Researcher: The target is the thiol reductase thioredoxin from Marivirga lumbricoides.

Target sequence: MIELTEDNLKEIVETNDMVMVQYGATWCGNCKITKPKFRRLGDENENIKFVYVDAEKLPNSRALAEVSNLPTFAGFRNGKLVNSVAGNKPSIITDLLNEVTNN

Starting minibinder: NEEEEESEEEEEEEYLQLDLLNYINYLEYKALTENVSERQFYYGIFQIREYAENFSEEFQRKVRRKIRIIIRKFRRKLRNQ

Co-folded model of the target and the binder:
Amino acid sequence: MIELTEDNLKEIVETNDMVMVQYGATWCGNCKITKPKFRRLGDENENIKFVYVDAEKLPNSRALAEVSNLPTFAGFRNGKLVNSVAGNKPSIITDLLNEVTNN
Amino acid sequence: NEEEEESEEEEEEEYLQLDLLNYINYLEYKALTENVSERQFYYGIFQIREYAENFSEEFQRKVRRKIRIIIRKFRRKLRNQ
Repeated sequence: MIELTEDNLKEIVETNDMVMVQYGATWCGNCKITKPKFRRLGDENENIKFVYVDAEKLPNSRALAEVSNLPTFAGFRNGKLVNSVAGNKPSIITDLLNEVTNN
Repeated sequence: NEEEEESEEEEEEEYLQLDLLNYINYLEYKALTENVSERQFYYGIFQIREYAENFSEEFQRKVRRKIRIIIRKFRRKLRNQ
């Protein structure tokens, strides 16, 4: 799992076949609760880039998806957004991963 | 094999429960050692309750017991300020 420090998610999305993103913020409890599952899925799927983005600090990276509530999970395939889903249910992350891999 | 698949599903459920329990411990630590506002604290409690709804009633009861203790400690801290 990559914790993004430069506002360059667009480059990552364009140079990797499959990318999973969690948008969060330091004040966000649901982001902290869900981040460990996101990290574990990244460890289990090394062929897919898993990226954590601070949506308050990285505006260009945030703009690649519709991020209104946190956490928001976004899946990208071949440089294009497949879907973005907000919420804290554990199934959101796995369902989105399946959408990315099956698209 | 089937033993590994069943163990992995049980481990994932346990990992998800641990994720919440770890956040509960984090919120308690922050609330007792830092200047966390009453609003910030109770928003954290709300998020814990909301996430716990994904689990069995037995686990939810465990979470409610932990929350009750933490709320009591936080209120005691506020009274002593």

Modeller: All structures and outcomes here are computed by a prediction model, so real binding may differ.

Researcher: In the first round, what do p.Leu16Met, p.Leu20Phe and p.Tyr23Trp do to the binder's first helix?

Modeller: Predicted affinity is far lower. In the parent, Leu16 rests against target Lys37 and Pro90, Leu20 against Ile33, and Tyr23 against Gly29, Lys32 and Ile33. The variant cannot be placed reliably. Larger rings may crowd the target's Ile33, but no substitution is tested alone.

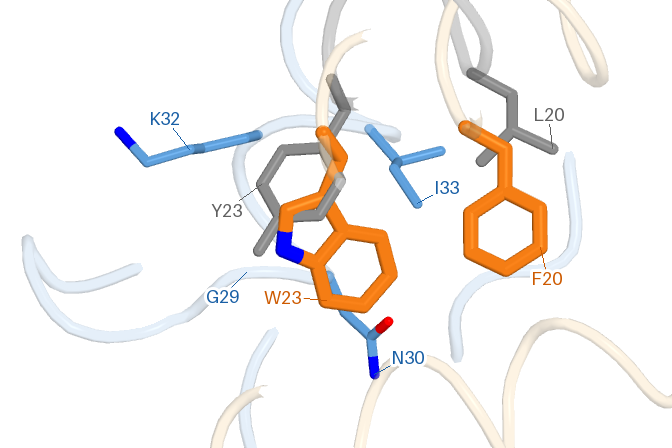
Substitutions p.Tyr23Trp and p.Leu20Phe near target Gly29, Lys32 and Ile33, with old side chains gray, new ones orange and target residues blue. Only one of the repeated predictions is pictured each time, with dashes for its possible hydrogen bonds; the text goes by what most predictions agree on, which may be fewer bonds.

Researcher: What about p.Asp19Thr in helix 1 with p.Asn54His in helix 2?

Modeller: The pair is predicted to destabilize the complex greatly. Thr19 still meets target Pro36 but, being uncharged, loses the salt bridge to Arg40. His54 hydrogen-bonds to target Asn88 and contacts Lys89 and Pro90, whereas Asn54 only grazes Pro90. Elsewhere, binder Glu50 loses its bond to Asn88, and Tyr51 its contact with Pro90. These losses seem to outweigh the gains.

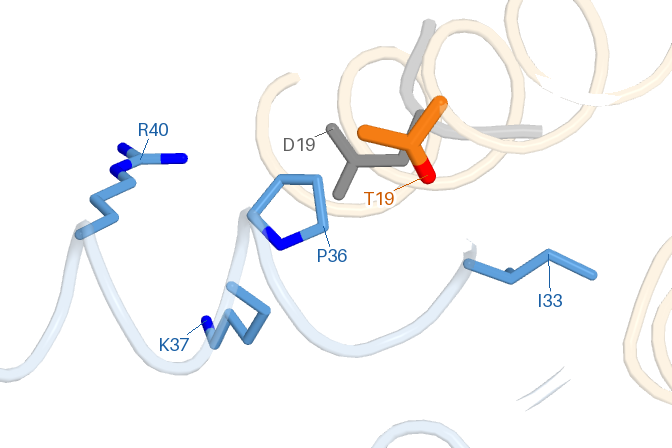
Substitution p.Asp19Thr beside target Pro36 and Arg40.

Researcher: And p.Leu16Glu with p.Tyr51Phe?

Modeller: Predicted affinity rises, making this the parent. Glu16 keeps leucine's contacts with target Lys37 and Pro90 and adds a salt bridge to that lysine, a plausible source of the gain. Phe51, in helix 2, lies against target Ile33, Asn88 and Pro90 as tyrosine does. Binder Glu50 switches its hydrogen bond from target Asn88 to Asn30.

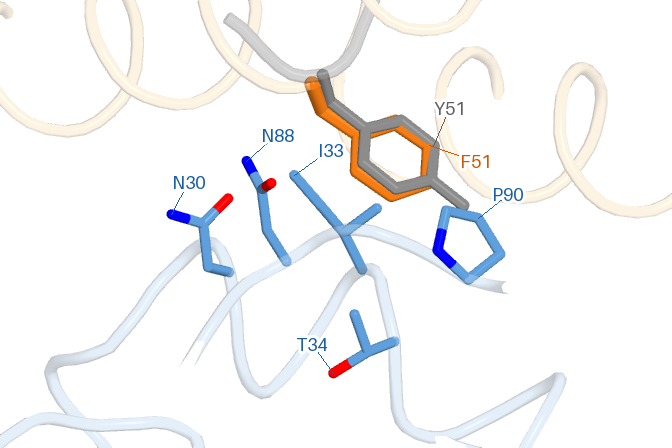
Substitution p.Tyr51Phe among target Ile33, Asn88 and Pro90.

Researcher: Suppose the hydroxyl returns through p.Phe51Tyr, alongside p.Asn22Asp in helix 1.

Modeller: Predicted affinity is about the same, so the parent stays. Either ring covers the same target residues, binder Glu50 regains its bond to target Asn88, and position 22 makes no lasting contact. This suggests the hydroxyl matters little and the previous gain owes more to Glu16.

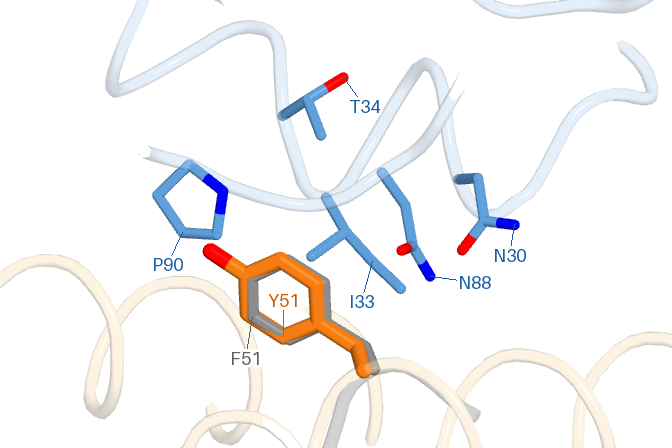
Substitution p.Phe51Tyr facing target Ile33, Asn88 and Pro90.

Researcher: How do p.Tyr15Lys, p.Arg49Tyr and p.Ser56Asp fare?

Modeller: This variant is predicted to bind better, and all three are carried forward. Lys15, in helix 1, leans on target Arg40 as tyrosine does. Neither position 49 in helix 2 nor position 56 in a loop steadily touches the target, before or after. The contacts do not explain the gain.

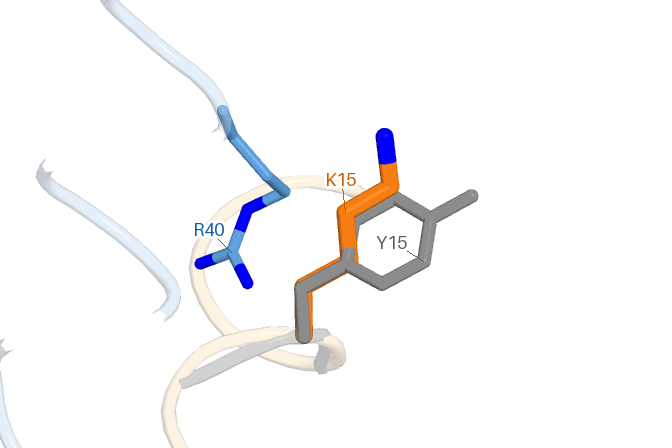
Substitution p.Tyr15Lys next to target Arg40.

Researcher: What follows from p.Tyr23Lys, p.Glu50Ser and p.Phe51Leu?

Modeller: Predicted affinity falls sharply, and the binding arrangement becomes uncertain. The parent's Tyr23 and Phe51 both cover target Ile33, while Glu50 bonds to Asn30. Removing both rings may leave that hydrophobic side chain poorly buried, and Lys23 would bring positive charge near target Lys32.

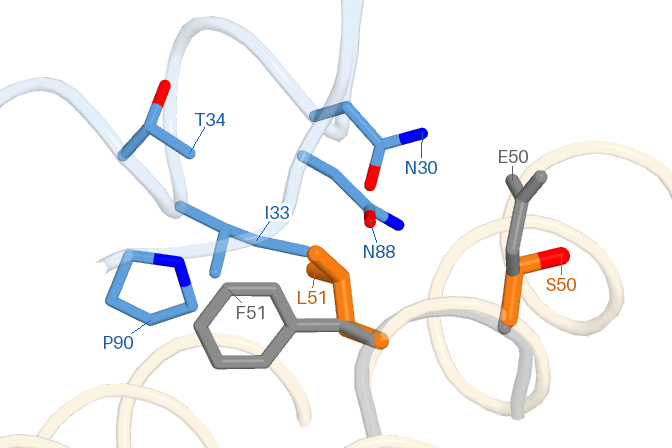
Substitutions p.Phe51Leu and p.Glu50Ser overlaid on the parent's pose, near target Asn30, Ile33 and Asn88.

Researcher: And p.Glu16Ile together with p.Phe51Arg?

Modeller: They are predicted to destabilize the complex severely, leaving no dependable pose. Isoleucine cannot reproduce Glu16's salt bridge to target Lys37. Arginine would put a charge where Phe51 meets target Ile33 and Pro90, probably a poor match for those nonpolar surfaces.

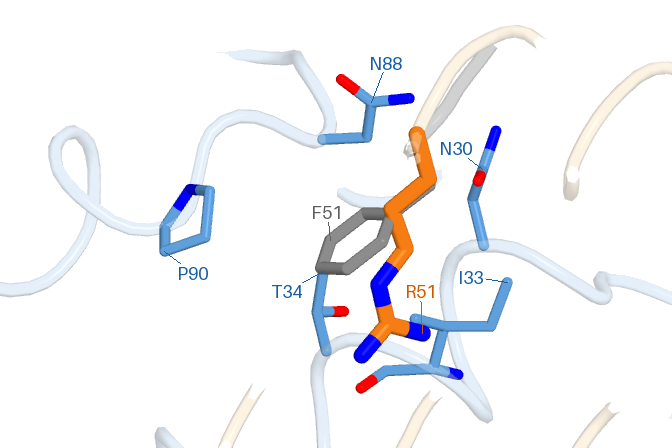
Substitution p.Phe51Arg overlaid on the parent's pose, near target Ile33, Asn88 and Pro90.

Researcher: What if p.Phe51Leu comes with p.Tyr26Lys in helix 1?

Modeller: The binder is predicted to bind much worse, with no trustworthy placement. The parent's Tyr26 lies along target Lys32, which could repel a lysine. Leu51 remains hydrophobic but may fill the space between target Ile33 and Pro90 less well than a ring. Either could be responsible.

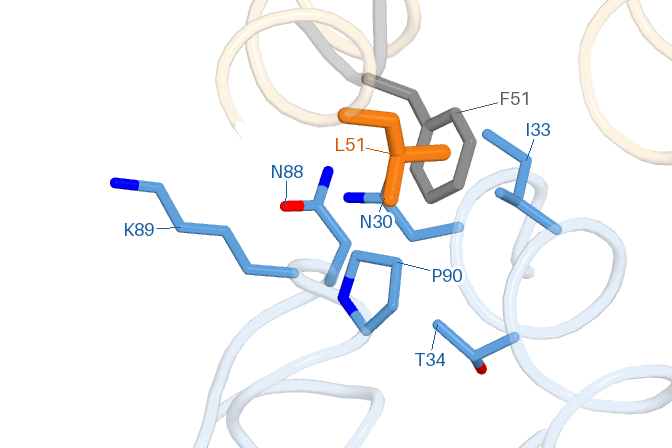
Substitution p.Phe51Leu near target Ile33, Asn88 and Pro90.

Researcher: Consider p.Glu12Thr, p.Glu16Lys and p.Gln47Ser.

Modeller: Predicted affinity is much lower, and the pose is unresolved. In the parent's first helix, Glu12 pairs with target Lys37 and Arg40, and Glu16 with Lys37. Both negative charges disappear, and a positive one arrives. In helix 2, serine may be too short for Gln47's hydrogen bonds to the target backbone at Gly29 and Asn30.

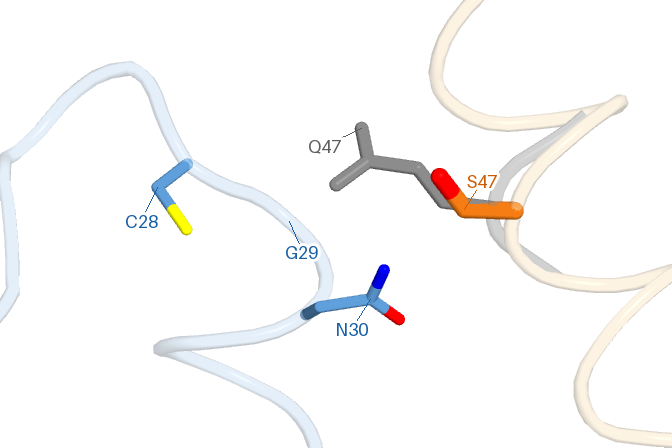
Substitution p.Gln47Ser overlaid on the parent's pose, beside target Gly29 and Asn30.

Researcher: What happens with p.Tyr23Gln and p.Asn54Arg?

Modeller: Predicted affinity drops steeply, and no convincing complex emerges. Glutamine lacks the broad face that Tyr23 lays across target Gly29, Lys32 and Ile33. The parent's Asn54 sits against target Lys89 and Pro90, where arginine could add crowding and charge repulsion.

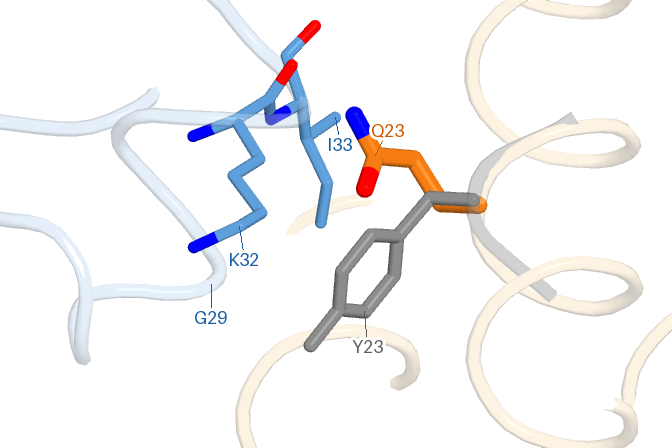
Substitution p.Tyr23Gln overlaid on the parent's pose, by target Gly29, Lys32 and Ile33.

Researcher: How about p.Glu16Ala, with p.Tyr43His and p.Glu50Gln in helix 2?

Modeller: This combination is predicted to bind far worse, and its position on the target is unclear. Alanine gives up Glu16's charge and much of its reach toward target Lys37 and Pro90. That looks the likeliest cost, since the parent's Tyr43 only brushes target Trp27, and glutamine could in principle keep Glu50's bond to Asn30.

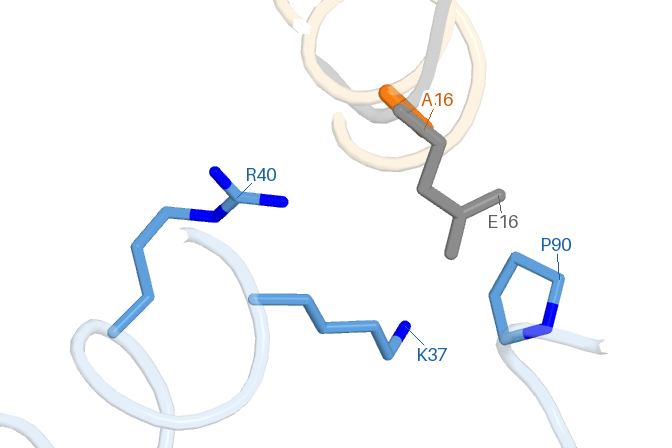
Substitution p.Glu16Ala overlaid on the parent's pose, near target Lys37, Arg40 and Pro90.

Researcher: And p.Ile48Ser with p.Glu50Ser, both in helix 2?

Modeller: They are predicted to stabilize the complex, and this becomes the parent. Ser48 just reaches target Ile33, where Ile48 has no lasting contact. Ser50 hydrogen-bonds to target Asn88 instead of Asn30, while binder Gln47 loses its backbone bond to Gly29. Smaller side chains may let the helix settle more comfortably. Ser50 is evidently tolerated here, which casts suspicion on its earlier companions, Lys23 and Leu51.

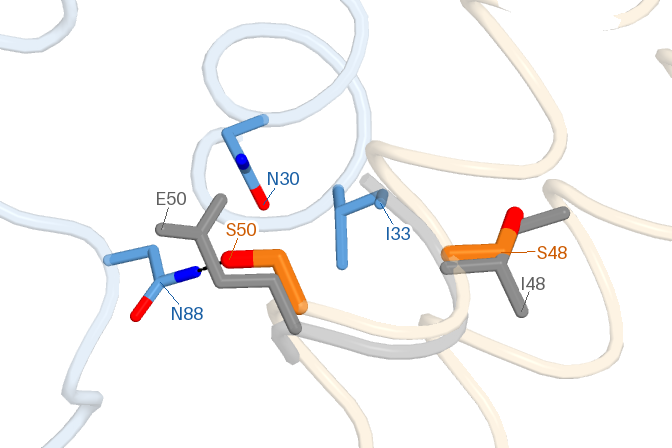
Substitutions p.Glu50Ser and p.Ile48Ser near target Asn30, Ile33 and Asn88.

Researcher: What do p.Glu12Lys, p.Phe51Leu and p.Asn54Tyr do?

Modeller: Predicted affinity falls a long way, with no reliable pose. Lys12 reverses the charge facing target Lys37 and Arg40. In this parent, Phe51 also reaches target Thr34, and Asn54 bonds to Asn88, so a smaller residue at 51 and a bulkier one at 54 could disturb a close fit. Every Leu51 variant so far fares badly, though always with other substitutions.

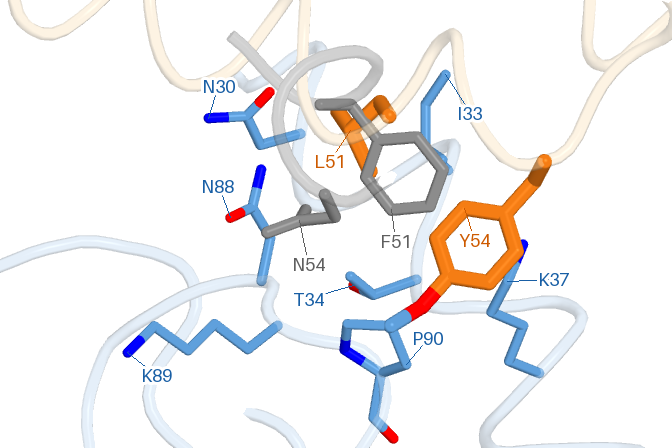
Substitutions p.Phe51Leu and p.Asn54Tyr near target Ile33, Asn88, Lys89 and Pro90.

Researcher: What about p.Gly44Asn in helix 2 and p.Ile69Thr in helix 3?

Modeller: The complex is predicted to be strongly destabilized, and its geometry is uncertain. Neither original residue makes steady target contact, so the contacts offer no explanation. Position 44 may lack room for a side chain, or a polar residue at 69 may weaken the binder's fold.

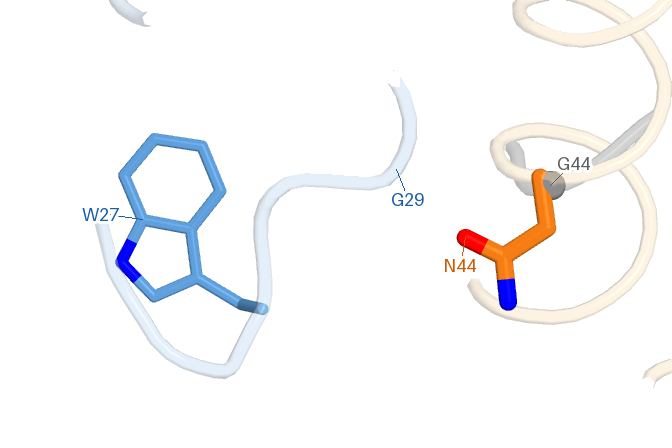
Substitution p.Gly44Asn overlaid on the parent's pose, near target Trp27 and Gly29.

Researcher: And p.Gly44Asn with p.Glu38Lys, also in helix 2?

Modeller: Predicted affinity is again far lower. Asn44 now skims target Trp27 and Gly29, and binder Asn54 loses its bond to target Asn88. Position 38 stays clear of the interface. The added side chain may nudge the helix out of place.

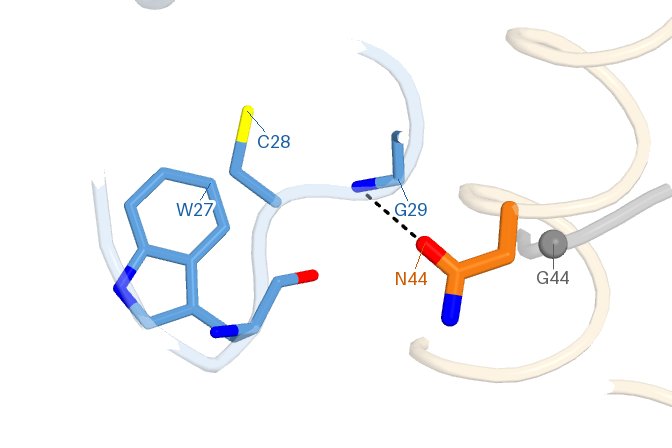
Substitution p.Gly44Asn beside target Trp27, Cys28 and Gly29.

Researcher: How does p.Glu16Lys with p.Asn54Ser compare?

Modeller: It is predicted to bind much worse, without a credible pose. Lys16 would face target Lys37 with a like charge in place of a salt bridge. Serine may also fall short of Asn54's contacts with target Asn88, Lys89 and Pro90.

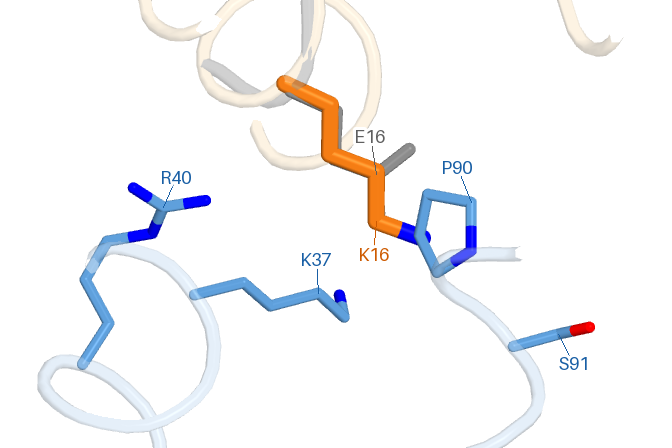
Substitution p.Glu16Lys overlaid on the parent's pose, near target Lys37, Arg40 and Pro90.

Researcher: Suppose p.Gly44Asn accompanies p.Glu57Lys in helix 3.

Modeller: Predicted affinity falls substantially. Asn44 lightly touches target Trp27, binder Tyr26 loses contact with target Lys32, and position 57 makes no steady contact either way. Three large losses with different partners implicate Asn44, although it is never tested alone.

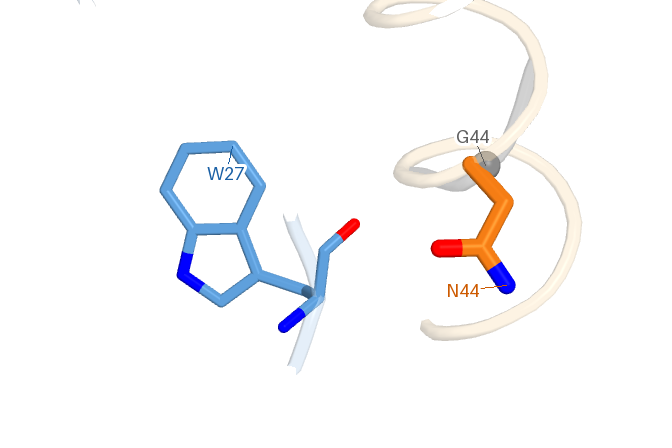
Substitution p.Gly44Asn near target Trp27, with the parent overlaid on the variant's pose.

Researcher: What of p.Glu4Ala, p.Glu53Ser and p.Phe74Tyr, one in each helix?

Modeller: Predicted affinity is essentially unchanged, and the parent is kept. None of these positions steadily contacts the target before or after, which fits their tolerance.

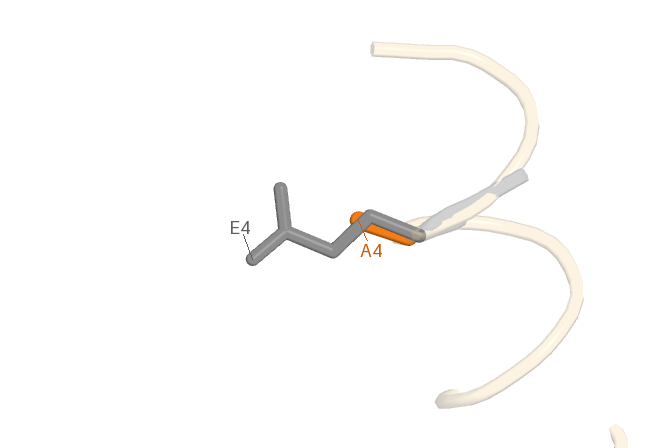
Substitution p.Glu4Ala, with no target residue close enough to draw.

Researcher: And p.Tyr26Phe with p.Tyr43Phe?

Modeller: The variant is predicted to bind about as well, so the parent stands. Phe26 still lies against target Lys32, and Phe43 against Trp27. The hydroxyls appear dispensable for these contacts.

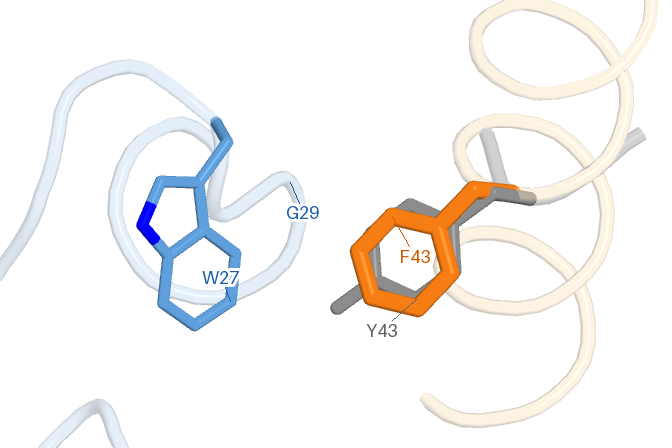
Substitution p.Tyr43Phe beside target Trp27 and Gly29.

Researcher: Which design comes out best overall?

Modeller: The one carrying p.Tyr15Lys, p.Leu16Glu, p.Ile48Ser, p.Arg49Tyr, p.Glu50Ser, p.Tyr51Phe and p.Ser56Asp. It is predicted to bind far better than the start, with a confidently modelled interface.

Final sequence: NEEEEESEEEEEEEKEQLDLLNYINYLEYKALTENVSERQFYYGIFQSYSFAENFDEEFQRKVRRKIRIIIRKFRRKLRNQ

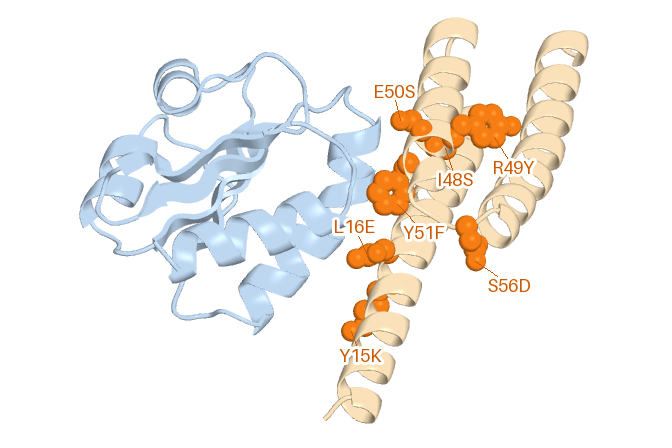
The final complex, with the target pale blue, the binder pale orange and side chains that differ from the start as orange spheres.

Researcher: What does this target want from a binder?

Modeller: The predictions favor acidic residues at binder positions 12, 16 and 19, facing target Lys37 and Arg40. They favor hydrophobic cover for target Ile33 from Leu20, Tyr23 and an aromatic ring at 51, which also reaches Pro90. Tyrosine or phenylalanine serves at 26 and 43, against target Lys32 and Trp27. Binder Gln47 supplies hydrogen bonds to target Asn30, while Ser50 and Asn54 bond to Asn88.

The predictions argue against positive charge at 12 or 16, losing the acid at 19, giving up the rings at 23 or 51, enlarging 20, 23 or 54, and replacing Gly44 with asparagine. Since every round combines substitutions, each single-position preference remains an inference.